Side-chain requirements of a nanobody interface with an anaerobic dehydrogenase

The site considered here, on an anaerobic dehydrogenase or one domain of it, mixes nonpolar side chains with histidines, charged groups and exposed backbone. A binder must cover the nonpolar surface without leaving buried polar groups short of partners. All structures and effects on binding described here are computed estimates, and none has been tested by experiment.

Target sequence: MAEFTKVSKVLLESNGIYFIECPGCKTLHPLHVGQHHKVRWDFDGNLEKPTFSPSLMVNGGHSSQCHSFIRNGQIQFLSDCHHALAGQTVDLPEVEEL

Starting nanobody: QVQLVESGGGLVQAGGSLRLACIASGRTDIVHSAAWFRQAPGKEREFVAAIRLIGGSTYYGESVKGRFTISRDNAKNTVYLQMNRLKPEDTAVYFCAAGPGRYLLSVDEWFYFFWGQGTQVTVSS

Predicted starting complex, target first:
């Protein structure tokens, strides 16, 4: 079973899945890079200032929707997010070790 | 590591009820949400229900809303799915899933990291 490793100030990693702390949802958001799921992201490999593509859409079409780009160590929230940081760009917060 | 084990599946006549249980063990301190998904033969995995383990708020898929109830017993590290008024269309393998989402309940299967092996539910007419 997977262990979580803090691989930078802003990233946790487990078995090809990276995790960021979303300051809008106040929870970890997974980003699959490996071949485990057909839903996956391209990662530039920069652990300190990561870029993942394409955008991250959590709960698309539901009341808890969170839609963002993760670029160069920042999270850019689109205006269709259903939380207080909609439309804002902020630095990724530090993740806690698990 | 977190391990999830489902139980309670079986054969039941249409209109009947079943209660599924999902027991978590290991590093349960890192699990903040749980969900049930199901997969019928030849179909994509479908979201059924989710629950926040703290606070107990819930979310249901449209096809089960009003018939199924998700609940938890944190002292036993167990999540339940009460399934009432079962229909043949509910026939599927039911999977328990858990993840680190504390404030967010997700319908997206890729959001959940820990998965059970599934329990078969068969509803006969």
């Amino acid at each position: 079973m997977a262990e979580f490793t803090k691989v930078s100030k802003v990233l946790l990693e487990s078995n090809g899945i990276y995790f960021i702390e979303c300051p809008g949802c106040k929870t970890l958001h997974p980003l699959h890079v490996g071949q485990h799921h057909k839903v996956r992201w391209d990662f530039d490999g920069n652990l300190e200032k990561p870029t993942f593509s394409p955008s991250l859409m959590v709960n698309g079409g539901h009341s808890s929707q969170c839609h963002s780009f993760i670029r160069n160590g920042q999270i850019q929230f689109l205006s269709d997010c259903h939380h207080a940081l909609a439309g804002q760009t902020v630095d990724l917060p530090e993740v806690e070790e698990l | 590591q977190v391990q999830l084990v489902e139980s309670g599946g079986g054969l039941v006549q249409a209109g009947g009820s079943l209660r599924l249980a999902c027991i978590a063990s290991g590093r349960t301190d890192i699990v903040h949400s749980a969900a049930w998904f199901r997969q019928a033969p030849g179909k994509e995995r479908e979201f059924v229900a989710a629950i926040r383990l703290i606070g107990g708020s819930t979310y249901y898929g449209e096809s089960v809303k009003g018939r199924f109830t998700i609940s938890r017993d944190n002292a036993k590290n167990t999540v339940y799915l009460q399934m009432n008024r079962l229909k043949p269309e509910d026939t599927a393998v039911y999977f328990c899933a858990a993840g680190p989402g504390r404030y967010l309940l997700s319908v997206d299967e890729w959001f959940y990291f820990f998965w059970g092996q599934g329990t078969q539910v068969t509803v006969s007419s």

Numbering is sequential along each chain and follows no antibody scheme. Replacements are always in the binder, and the residues they contact are the target's. The binder engages mainly through CDR3, which holds every replaced position except 30 (CDR1) and 59 (CDR2). Each trial is built on and compared with the reference, the best design so far.

1. I30->R + S106->T alters an isoleucine resting on target F4 and a serine hydrogen-bonded to target N59. The variant is predicted to bind far worse, and no reliable pose emerges. A charge beside F4 or an extra methyl beside N59 could be responsible.

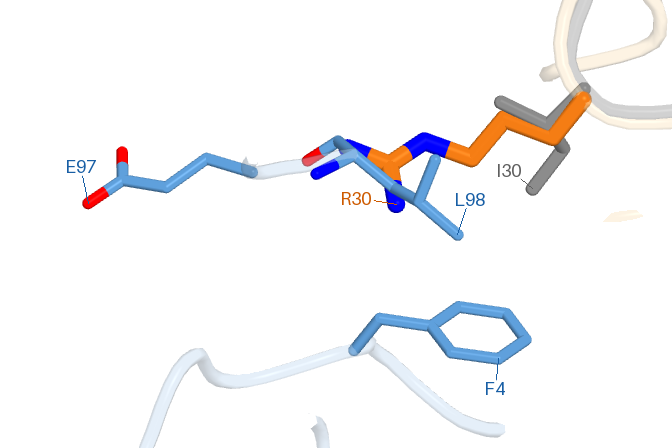
I30->R laid onto the reference pose near target F4, E97 and L98, with the old side chain gray, the new one orange and target residues blue. The close-ups each come from a single predicted structure, whose polar contacts are dashed; the discussion ignores those that don't recur across predictions.

2. In Y59->G + Y103->S + L105->F, the original residues respectively hydrogen-bond to H62, lie against K26 and bond through the backbone to N59. Predicted binding is essentially unchanged, so the reference stays. The H62 contact disappears, S103 bonds to the backbone of C25 and K26, and F105 keeps the N59 bond. Binder R102 gains a salt bridge with target E21, and the gains may offset the loss.

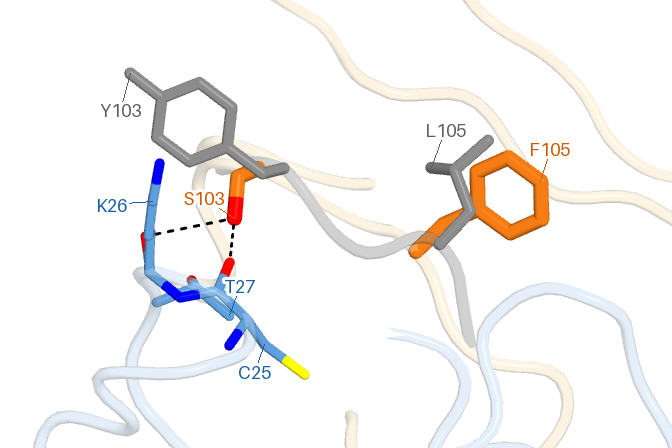
Y103->S + L105->F near target C25, K26 and T27.

3. D108->E + F114->A lengthens an aspartate bonded to the backbone of N59 and removes a ring lying on F4. This pair is predicted to bind worse. The pose is uncertain, but a misplaced carboxylate and an uncovered F4 are both plausible causes.

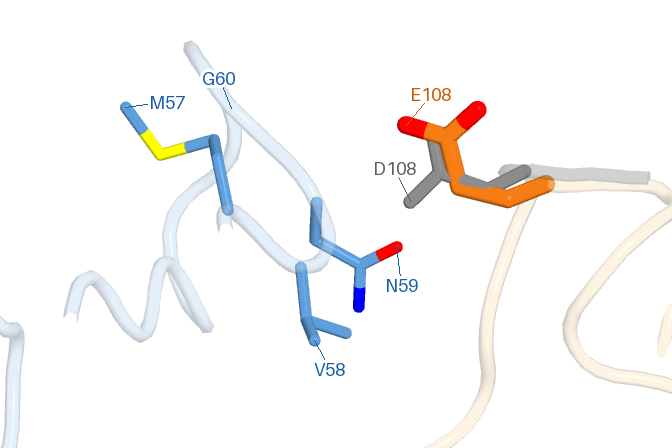
D108->E beside target M57, V58, N59 and G60.

4. F111->Y + F113->Y adds hydroxyls to two rings, the first packed against P30 and V58, the second against F4 and F19. The design is predicted to bind better and becomes the reference. Y111 retains its packing, adds H29, and hydrogen-bonds to H29 and the L28 backbone. Y113 lies on F4, S14 and I17 and bonds to S14 and N15. Tyrosine probably suits these places because polar partners border the nonpolar surface, although the two contributions cannot be separated.

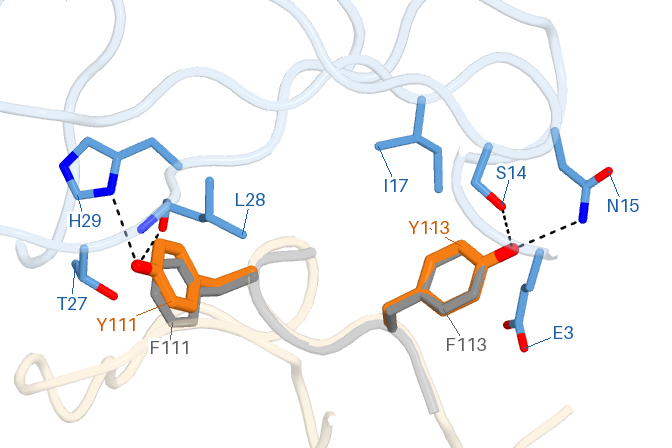
F111->Y + F113->Y among target S14, N15, I17, L28 and H29.

5. L104->G + W110->D replaces a leucine touching T27 and a tryptophan set among P30, H32, V39, W41, L56 and V58. Much worse binding is predicted, without a credible pose. Exchanging a large ring for a carboxylate in these largely nonpolar surroundings is probably costly, and glycine also gives up packing.

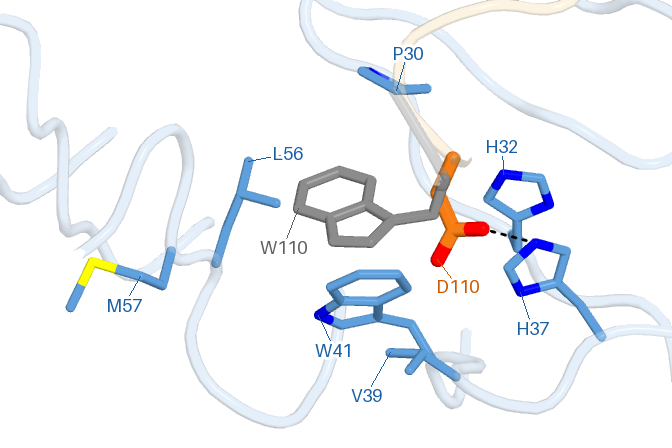
W110->D among target P30, H32, V39, W41 and L56.

6. P100->K + Y113->P changes a proline that contacts F4, L28 and L98, along with the tyrosine bonded to S14 and N15. The prediction is for far worse binding, and the model cannot place the binder confidently. Lysine would bring charge to a hydrophobic patch, while proline at 113 offers neither an aromatic face nor a hydroxyl.

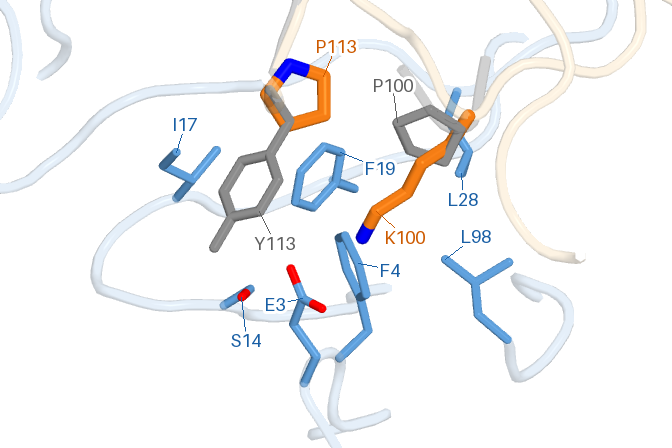
P100->K + Y113->P laid onto the reference pose near target F4, S14, I17, L28 and L98.

7. R102->K exchanges an arginine that forms a salt bridge with E96 and a backbone hydrogen bond to T27. The variant is predicted to bind about as well and is not retained. The backbone bond survives and the salt bridge does not, suggesting that this ion pair contributes little. Binder L104 shifts from target T27 to V58.

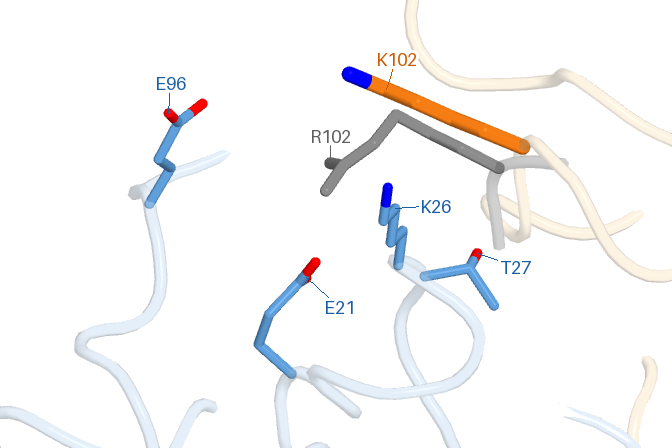
R102->K near target E21, K26, T27 and E96.

8. Y103->F + D108->K removes the hydroxyl from the ring on K26 and reverses the charge bonded to the N59 backbone. Binding is predicted to be far worse, with no dependable pose. Lysine cannot accept a hydrogen bond as aspartate does, which makes it the likelier, though unproven, cause.

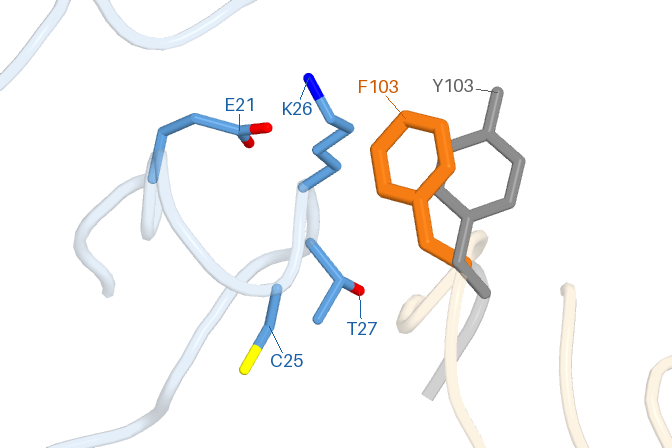
Y103->F laid onto the reference pose near target C25, K26 and T27.

9. E109->Q + Y111->K involves a glutamate grazing H37 and the tyrosine that engages L28, H29, P30 and V58. The pair is predicted to bind much worse, and its placement is unresolved. Since E109 makes so little contact, suspicion falls mainly on the loss of the ring.

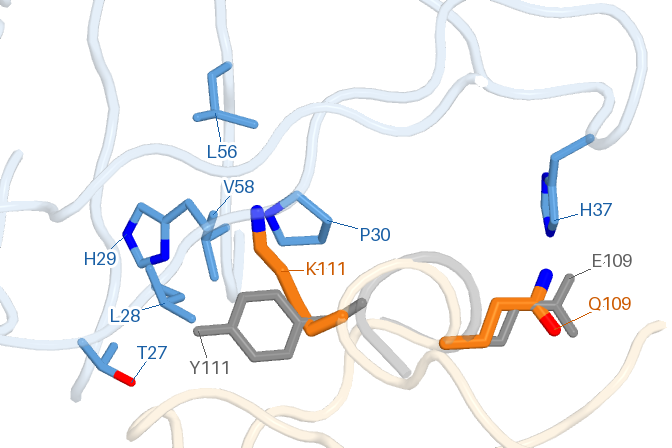
E109->Q + Y111->K laid onto the reference pose near target L28, H29, P30, H37 and V58.

10. Y103->G deletes the side chain lying against K26. This single replacement is predicted to bind far better and is carried forward. G103 only brushes T27, but binder R102 now bonds to the K26 backbone and packs against T27, while binder L104 reaches C25. Less bulk, or greater backbone freedom, may let the neighbouring residues settle closer.

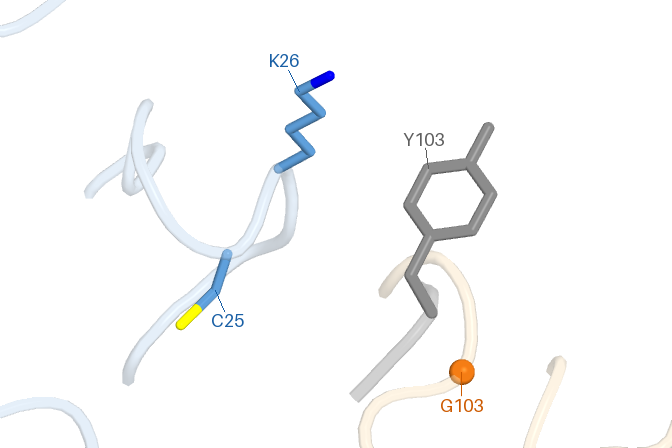
Y103->G beside target C25 and K26.

11. Y111->I + F114->H replaces the tyrosine bonded to H29 and the L28 backbone, and the phenylalanine on F4. Far worse binding is expected. I111 still touches P30 and V58 but loses the hydrogen bonds, H114 finds no stable partner, and binder P100 withdraws from target F4, F19 and L98. The damage thus appears to spread beyond the replaced positions.

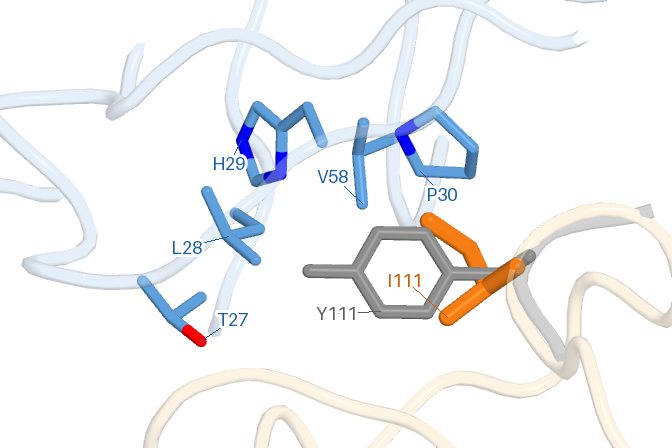
Y111->I near target L28, H29, P30 and V58.

12. D108->I + F114->L puts aliphatic side chains in place of the aspartate bonded to the N59 backbone and the ring on F4. The variant is predicted to bind much worse and has no well-defined pose. Isoleucine cannot supply the aspartate's hydrogen bond, and leucine may cover F4 less well.

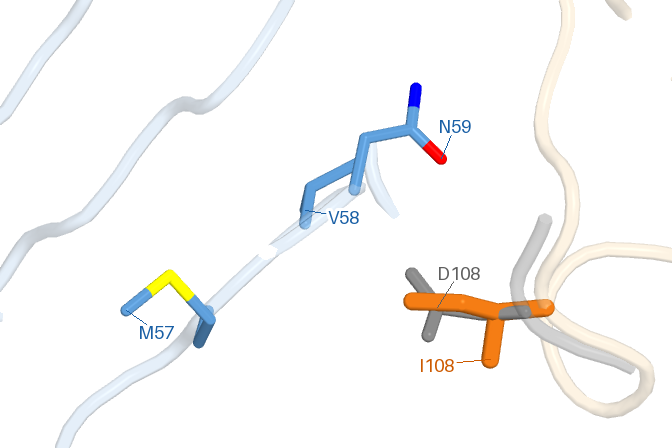
D108->I beside target M57, V58 and N59.

13. Y59->L + L105->R + E109->G affects a tyrosine packed on and bonded to H62, a leucine whose backbone bonds to N59, and a glutamate now bonded to H37. Together they are predicted to bind far worse. Lacking a trustworthy pose, the model cannot distinguish lost hydrogen bonds from the cost of the new charge.

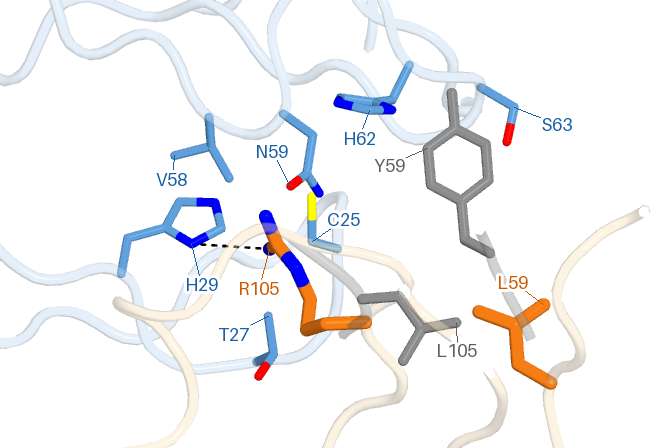
Y59->L + L105->R near target V58, N59, H62 and S63.

14. Y111->R changes only the tyrosine that lies on H29, P30 and V58 and bonds to H29 and L28. Predicted binding is far worse, and no convincing pose remains. This isolates position 111 and agrees with trials 9 and 11: the site seems to need an uncharged aromatic ring, which neither hydrogen-bond donors nor aliphatic bulk can replace.

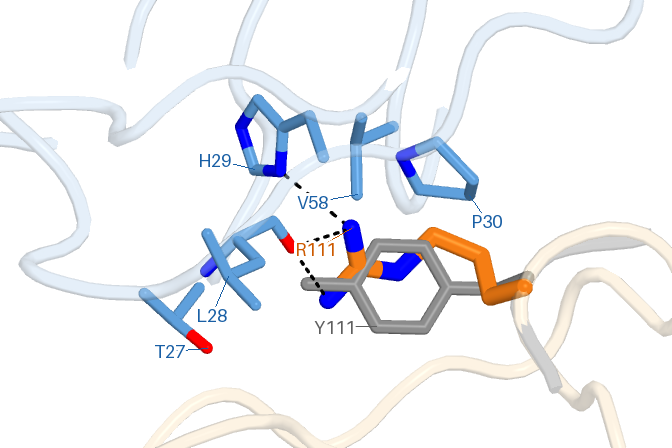
Y111->R near target L28, H29, P30 and V58.

15. L105->S + W110->V + F114->A shrinks the leucine backbone-bonded to N59, the tryptophan among P30, H32, V39, W41 and L56, and the ring on F4. The combination is predicted to bind much worse, with the pose in doubt. Lost nonpolar surface is the probable reason, as valine is too small to span the tryptophan's partners.

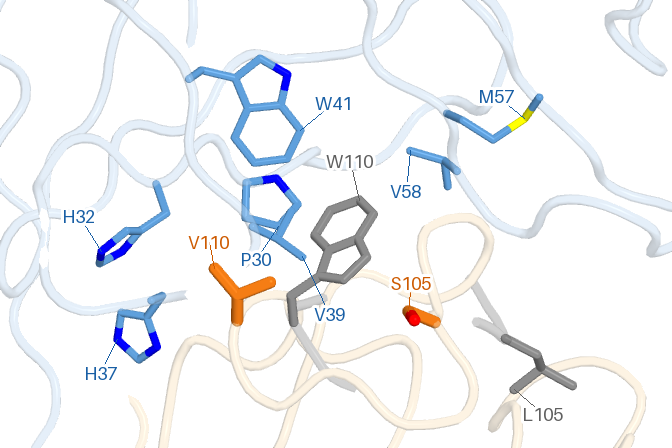
L105->S + W110->V with target P30, H32, V39, W41 and V58.

16. In I30->Y + Y59->E + P100->E, the isoleucine scarcely reaches F4, the tyrosine engages H62, and the proline sits among F4, F19, L28 and L98. The model predicts far worse binding. Y30 meets L98, and E100 bonds to T27 and the L28 backbone but packs only on L28. E59 hardly touches H62, and binder Y113 loses its bonds to target E3 and S14. The new contacts apparently cannot repay these losses.

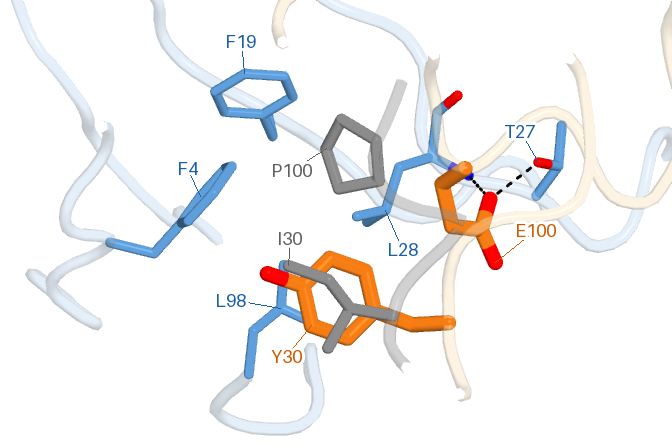
I30->Y + P100->E near target F4, F19, T27, L28 and L98.

17. L104->K + L105->I + F114->Y replaces a leucine on C25 and T27, the leucine backbone-bonded to N59, and the ring on F4. This design is predicted to bind better and becomes the reference. K104 keeps the packing, adds V58 and bonds to the S64 backbone, while I105 preserves the N59 bond. Y114 stays on F4 and bonds to E3, although binder Y113 loses its own E3 bond and binder E109 its bond to H37. K104 and Y114 plausibly help by extending a polar tip beyond a nonpolar contact, but neither is tested alone.

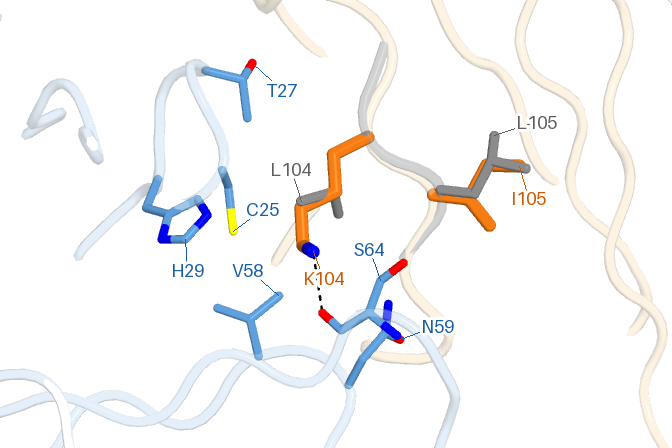
L104->K + L105->I near target C25, T27, V58, N59 and S64.

18. P100->R + Y113->W enlarges the proline among F4, F19, L28 and L98 and the tyrosine that lies on F4, I17 and F19 and bonds to S14 and N15. The pair is predicted to bind far worse and yields no secure pose. Arginine may be too large and polar here, and tryptophan lacks the hydroxyl.

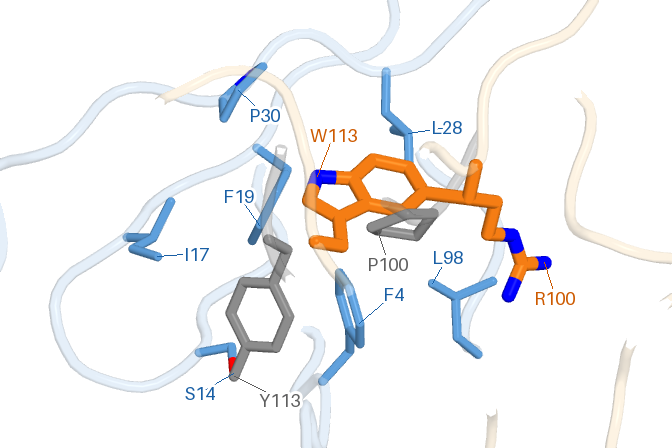
P100->R + Y113->W laid onto the reference pose near target F4, S14, I17, F19 and L28.

The best design is that of trial 17, carrying Y103->G + L104->K + L105->I + F111->Y + F113->Y + F114->Y. It is predicted to bind far better than the start, with a confidently modelled interface.

Final nanobody: QVQLVESGGGLVQAGGSLRLACIASGRTDIVHSAAWFRQAPGKEREFVAAIRLIGGSTYYGESVKGRFTISRDNAKNTVYLQMNRLKPEDTAVYFCAAGPGRGKISVDEWYYYYWGQGTQVTVSS

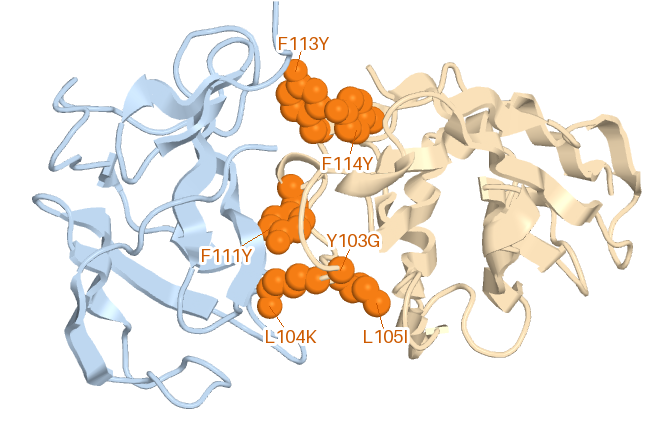
The final complex, with the target pale blue, the binder pale orange and side chains that differ from the start as orange spheres.

The predictions favor a CDR3 that covers nonpolar surface with rings and pairs polar groups along its edges. Binder W110 spans target P30, V39, W41 and L56 to V58, and binder P100 fits against F4, F19, L28 and L98. Tyrosines suit binder positions 111, 113 and 114, packing while bonding respectively to the target's L28 backbone, S14 and N15, and E3. Glycine is favored at 103, and lysine at 104 can both pack and reach the S64 backbone. Binder residues 105 to 108 hold target N59 through hydrogen bonds, with serine at 106 and aspartate at 108 best retained, while 102 accepts arginine or lysine. The predictions argue against charge at 100, 110 or 111 and against losing the rings at 110, 111, 113 or 114, though among these only position 111 is tested in isolation.